Nanobody design against a Clostridiaceae eL8/eL30/eS12/Gadd45 domain protein

The nanobody covers a mostly helical surface where hydrophobic side chains lie among lysines, arginines and an aspartate. That surface belongs to the ribosomal protein eL8/eL30/eS12/Gadd45 domain-containing protein of a Clostridiaceae bacterium. Every structure and every effect on binding described here is computed, not measured.

Target sequence: MRRKIQLGIIVVVGISEKSKSYLGLARRAGKLAIGQDKTLQAIRVRESALVILSEDCGTAAERKIRGKAKTASVKVLTLGTRTELGQAIGLAPVSALAVLDRGFAAIIEKYENSNRVLVED

Starting nanobody: EVQLVESGGGLVQAGGSLRLSCAASGFTISSSYVYWYRQAPGKEREWVAAIFRDGTTVYADSVKGRFTISRDNSKNTVYLQMNSLKPEDTAVYYCNVLVFYSGTNFEFYWGQGTQVTVSS

A model of the two together, with the target as the first chain:
Amino acid sequence: MRRKIQLGIIVVVGISEKSKSYLGLARRAGKLAIGQDKTLQAIRVRESALVILSEDCGTAAERKIRGKAKTASVKVLTLGTRTELGQAIGLAPVSALAVLDRGFAAIIEKYENSNRVLVED
Amino acid sequence: EVQLVESGGGLVQAGGSLRLSCAASGFTISSSYVYWYRQAPGKEREWVAAIFRDGTTVYADSVKGRFTISRDNSKNTVYLQMNSLKPEDTAVYYCNVLVFYSGTNFEFYWGQGTQVTVSS
């Protein structure tokens, strides 16, 4: 997991091993929309519980997905590189995912939020 | 108080069958996500099967076609039916449950495990 130092606060960036596990399980369960087009579709039909973007997602795609997610009140997390996301789900690099299960979404949100503030306590 | 009690483990010959039970108290099993994991000696714990709140079932490739996860809501119990058992299925089997209390508040609970030994 990579570190990013920002004004005296260490922020952990990337994707945790637990989140990788639950993304893999979500894919096996058919609870994952994979890729930019399928992510946008999942948002449009209100099936997305959480959107995940890679940190190296293209600017145009990122703006479009964030805009649609905001309109639908769907949270967006930036987790890992395209390669890391692909590896987590056993696929080639992928820049966008939608988690279609509320339980898995909550798990990923909790673990990733906990990992973002490591040093100040 | 949340409790999970696994049972049904034991010694069985290869090709045989066992049914594991995970009896839950302190919450409603049908509103939870239930997972079976196993850990063989000297190996990392591995996921085996899951049943979601909506009834969706998922299996690891190593057990697909041989194991069946099911839920009996009237008994607040989840089962793992294990058929065509092989020596490599020998492990301690754990029930793991994700329980939501409110909004994004959730807890994982683990059972104590039940030993399954498959002899050749």

Numbering runs sequentially along each chain, without an antibody scheme. Each variant is built on the best design so far, called the template.

The first variant combines Thr56Lys in CDR2 with Leu98His and Thr104Pro in CDR3. Thr56 rests against target Lys31 and Leu98 against target Ile107, while Thr104 has no steady partner. The variant scores above the starting design and becomes the template. Lys56 hydrogen-bonds to the backbone of target Ala29, His98 reaches target Tyr22 as well as Ile107, and Pro104 grazes target Ala106. Nearby binder aromatics gain some contacts and lose others. The longer lysine and the histidine ring may both help, but no swap can be credited alone.

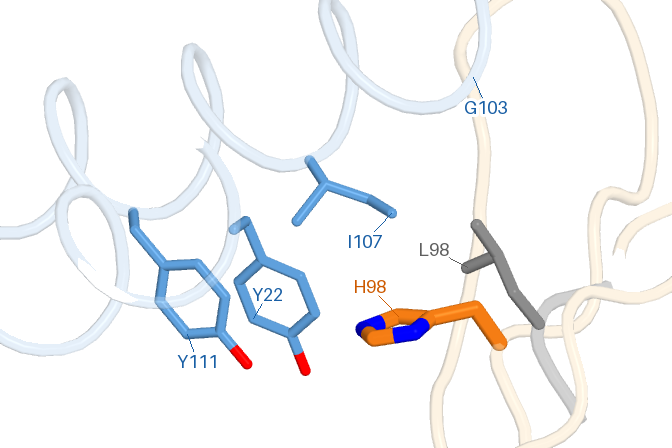
Leu98His, with the old side chain gray, the new one orange, and target Tyr22, Gly103, Ile107 and Tyr111 blue. Throughout, dashed lines are the polar contacts of just the one model drawn; a bond that most other predictions lack is treated as absent in the text.

His98Gln and Glu107Asp alter CDR3, where His98 touches target Tyr22 and Ile107, and Glu107 brushes target Lys110. The pair is predicted to destabilize the complex greatly. Gln98 keeps Ile107 but loses Tyr22, and the contacts of neighboring binder aromatics shift. A flexible amide may be a poor substitute for a ring against tyrosine, though the shorter acid could contribute.

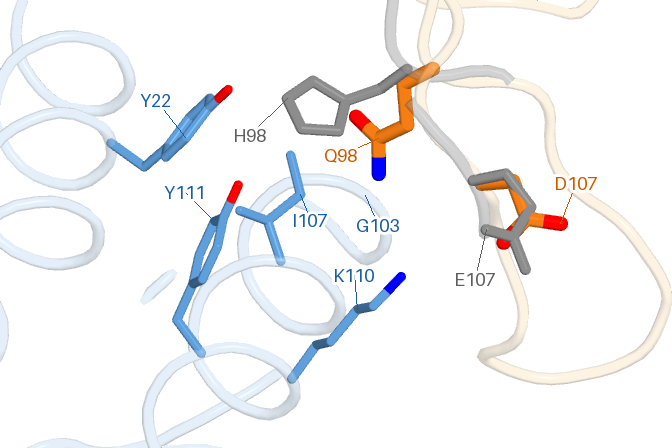
His98Gln and Glu107Asp with target Tyr22, Ile107, Lys110 and Tyr111.

Lys56Arg comes with Phe100Tyr. Lys56 contacts target Ala29, and Phe100 in CDR3 lies on target Gly103 and Ile107. This variant scores far below the template. It cannot be placed reliably on the target, so its contacts are unknown. The added hydroxyl may be costly on a nonpolar patch, or the bulkier arginine may fit poorly.

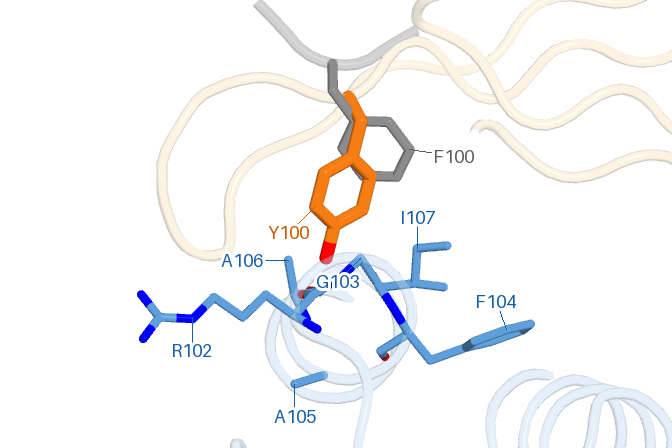
Phe100Tyr laid onto the template's pose, beside target Gly103, Ala106 and Ile107.

In CDR2, Phe52Thr and Asp54Pro replace a ring touching target Ala29 and Phe104 and an acid paired with target Lys31. A much weaker binder is expected. No dependable arrangement emerges, but proline cannot form the salt bridge and may distort the loop, while threonine offers less hydrophobic surface.

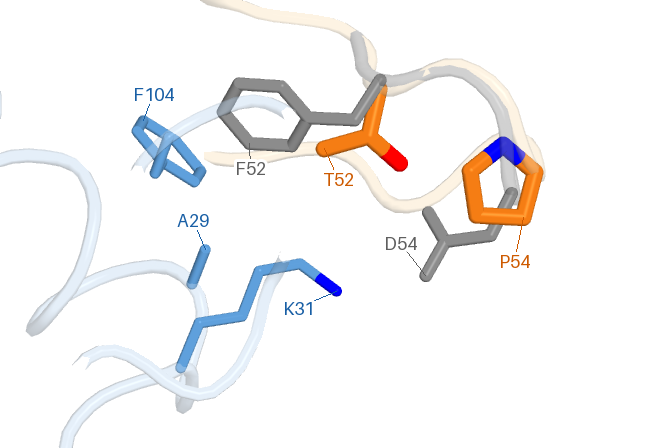
Phe52Thr and Asp54Pro laid onto the template's pose, near target Ala29, Lys31 and Phe104.

Gly103Asp changes a residue of the binder's CDR3 that has no lasting contact with the target. The swap is predicted to stabilize the complex and is carried forward. Asp103 has no steady partner either, so contacts do not explain the gain. It might restrict the loop's motion or complement the positive charge of the site.

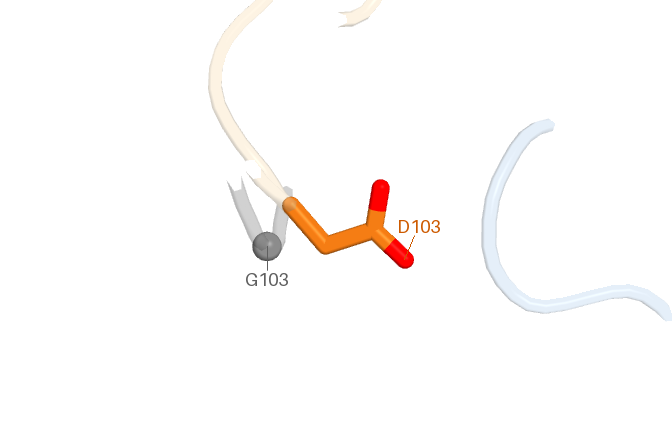
Gly103Asp in the binder, with no target residue close enough to draw.

Tyr33Thr acts on CDR1, where the tyrosine lies against target Asp101, Gly103 and Phe104 and hydrogen-bonds to Asp101 and the Gly103 backbone. The variant scores far below the template, and its position on the target is uncertain. Threonine is probably too short to supply either the ring's packing or its distant hydroxyl.

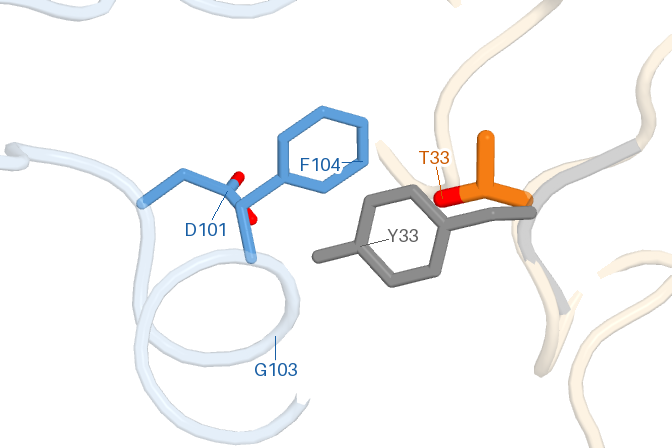
Tyr33Thr laid onto the template's pose, with target Asp101, Gly103 and Phe104.

Phe106Leu replaces a CDR3 ring that leans on target Ile107 and Lys110. The prediction is a strongly destabilized complex with no well-defined binding mode. Since leucine is also hydrophobic, the size or flat shape of the ring likely matters.

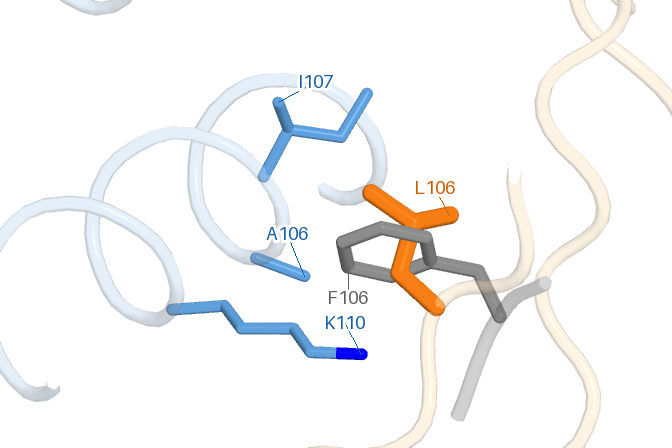
Phe106Leu laid onto the template's pose, next to target Ala106, Ile107 and Lys110.

Phe52Leu makes the same exchange in CDR2, where the ring now touches target Ala29, Lys31, Asp101 and Phe104. It scores about level with the template, which keeps Phe52. Leu52 retains only the Phe104 contact, suggesting that hydrophobic cover there is enough. The earlier loss with Phe52Thr and Asp54Pro therefore probably reflects more than the missing ring.

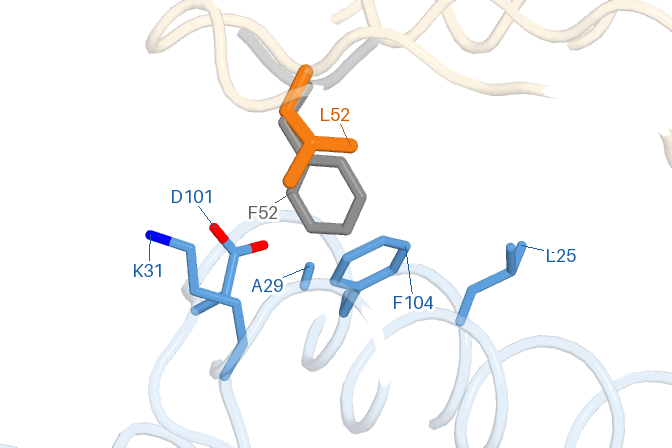
Phe52Leu among target Leu25, Ala29, Lys31, Asp101 and Phe104.

His98Ser, Phe100Leu and Phe108Thr arrive together in CDR3. His98 meets target Tyr22 and Ile107, Phe100 covers target Gly103, Ala106 and Ile107, and Phe108 only skims target Tyr22 and Tyr111. The result is expected to be a far weaker binder, and its contacts cannot be assigned. Shrinking all three side chains plausibly removes too much packing against the helices.

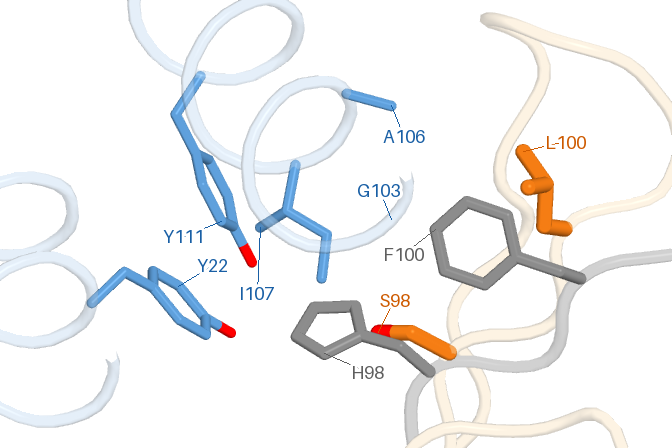
His98Ser and Phe100Leu with target Tyr22, Gly103, Ala106 and Ile107.

Glu107Arg and Phe108Glu rearrange charge in CDR3. In this template Glu107 has no steady partner, and Phe108 makes only glancing contact with target Tyr22 and Tyr111. The variant scores above the template and replaces it. Glu108 forms a salt bridge with target Lys18 and a hydrogen bond to Tyr111, while Arg107 makes no persistent contact. Trading a loosely held ring for polar bonds is the likely benefit, although neither swap is tested alone.

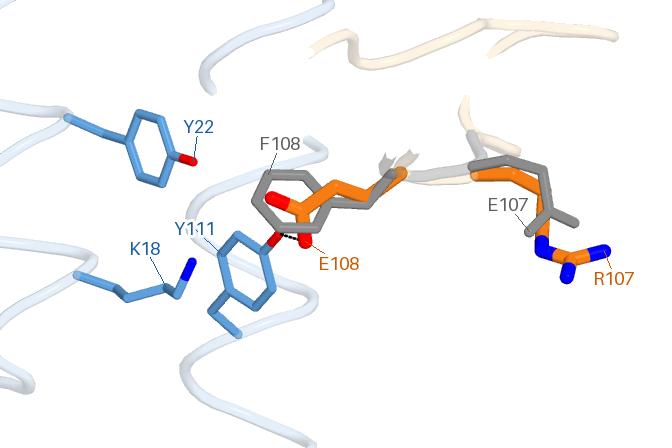
Glu107Arg and Phe108Glu with target Lys18, Tyr22 and Tyr111.

Arg53Asp and Lys56Ser change CDR2, where Arg53 lightly touches target Arg102 and Gly103, and Lys56 rests on target Ala29. Together they are predicted to destabilize the complex severely, leaving no trustworthy placement. Serine may not reach Ala29, and another acid beside binder Asp54 could repel target Asp101.

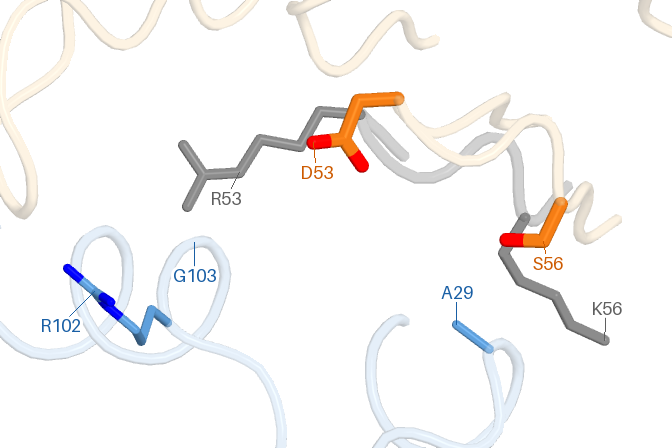
Arg53Asp and Lys56Ser near target Ala29, Arg102 and Gly103.

Phe100Tyr and Phe106Tyr each add a hydroxyl. Phe100 sits on target Gly103, Ala106 and Ile107, while Phe106 contacts target Ile107 and Lys110, with its backbone hydrogen-bonded to the lysine. The variant scores far below the template and has no clear bound geometry. Both variants containing Tyr100 fare badly, which suggests that its hydroxyl is hard to accommodate, but neither isolates it.

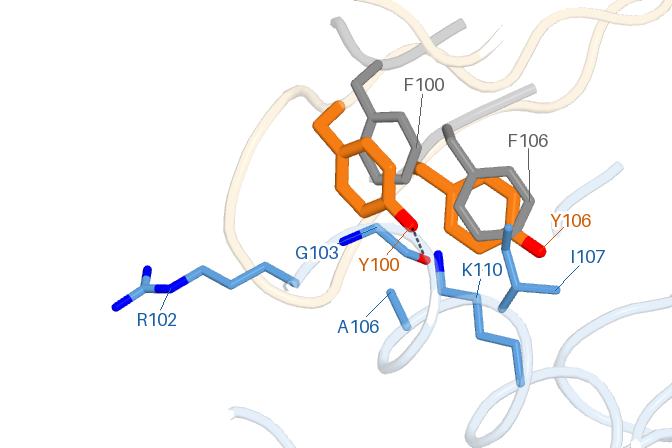
Phe100Tyr and Phe106Tyr beside target Gly103, Ala106, Ile107 and Lys110.

Tyr35Trp is paired with Lys56His. Tyr35 in CDR1 lies against target Tyr22 and Leu25, and Lys56 against target Ala29. The expected result is a much weaker binder. Trp35 keeps Tyr22 but exchanges Leu25 for target Phe104, His56 moves to target Lys31, and binder His98 loses Tyr22. The larger indole may disturb packing around that tyrosine, though the swap at 56 may share the blame.

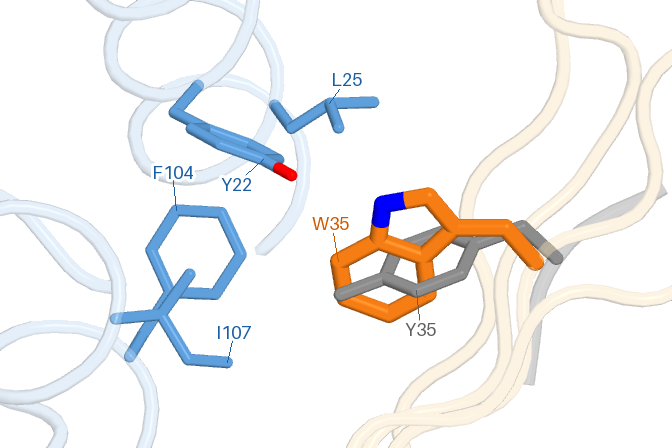
Tyr35Trp with target Tyr22, Leu25, Phe104 and Ile107.

Phe106Leu returns, now alongside Arg107 and Glu108. Phe106 still touches target Ile107 and Lys110 and bonds to the latter through its backbone. Again the swap scores far below the template, with no reliable placement. Seeing this in two backgrounds strengthens the inference that leucine cannot match the ring's packing.

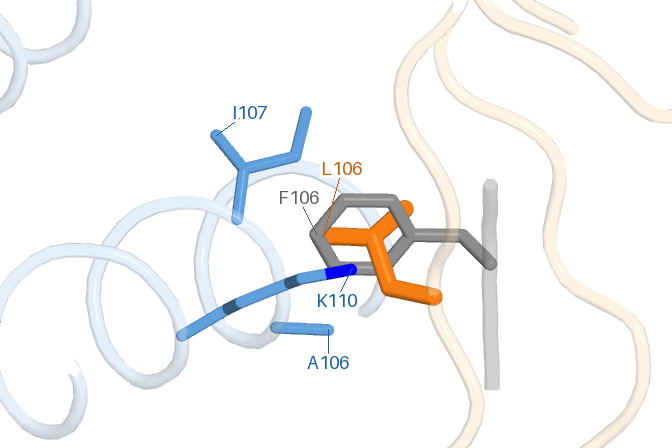
Phe106Leu with target Ala106, Ile107 and Lys110.

Tyr59His changes a CDR2 residue whose backbone hydrogen-bonds to target Arg28. Predicted binding is essentially unchanged, and the template keeps Tyr59. His59 makes the same bond, presumably because a main-chain interaction depends little on the side chain.

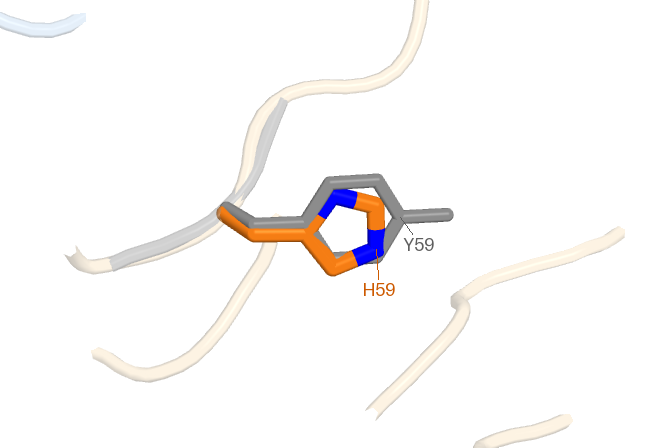
Tyr59His in the binder, shown without target residues.

The best design carries Thr56Lys, Leu98His, Gly103Asp, Thr104Pro, Glu107Arg and Phe108Glu. It scores far above the starting nanobody, and its interface is predicted with confidence.

Final nanobody: EVQLVESGGGLVQAGGSLRLSCAASGFTISSSYVYWYRQAPGKEREWVAAIFRDGKTVYADSVKGRFTISRDNSKNTVYLQMNSLKPEDTAVYYCNVHVFYSDPNFREYWGQGTQVTVSS

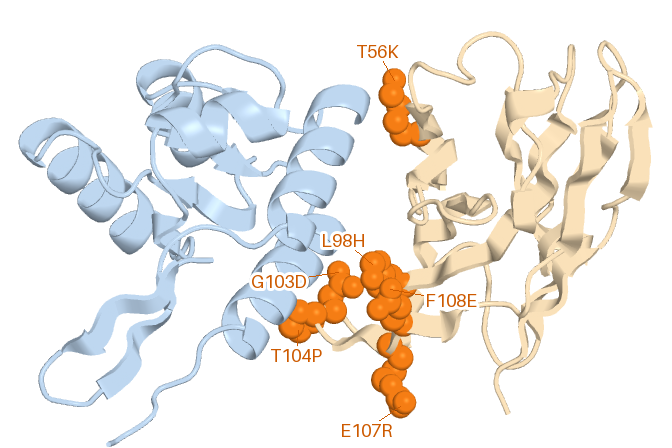
The final complex, with the target pale blue, the binder pale orange and the side chains that differ from the start as orange spheres.

The predictions favor a binder that lays aromatic rings along the target from Asp101 to Lys110. Single swaps give the clearest support to binder Tyr33, which both packs and hydrogen-bonds, and to Phe106. Combined swaps also point to phenylalanine at binder position 100, and to His98 and Tyr35 against target Tyr22. Binder position 52 accepts phenylalanine or leucine over target Phe104, and position 59 accepts tyrosine or histidine.

Around this core, the favored design pairs binder acids with target bases: Glu108 with Lys18, Asp54 with Lys31 and Asp61 with Arg28. It also keeps binder Lys56 on target Ala29, and binder Asp103 despite its lack of steady contact. Binder Trp47, Val58 and Asp61 all meet target Arg28 but remain untested. The predictions argue against shrinking binder Tyr33 or Phe106 and, less certainly, against hydroxyls at 100 and 106, tryptophan at 35, proline at 54, or stripping positive charge from CDR2.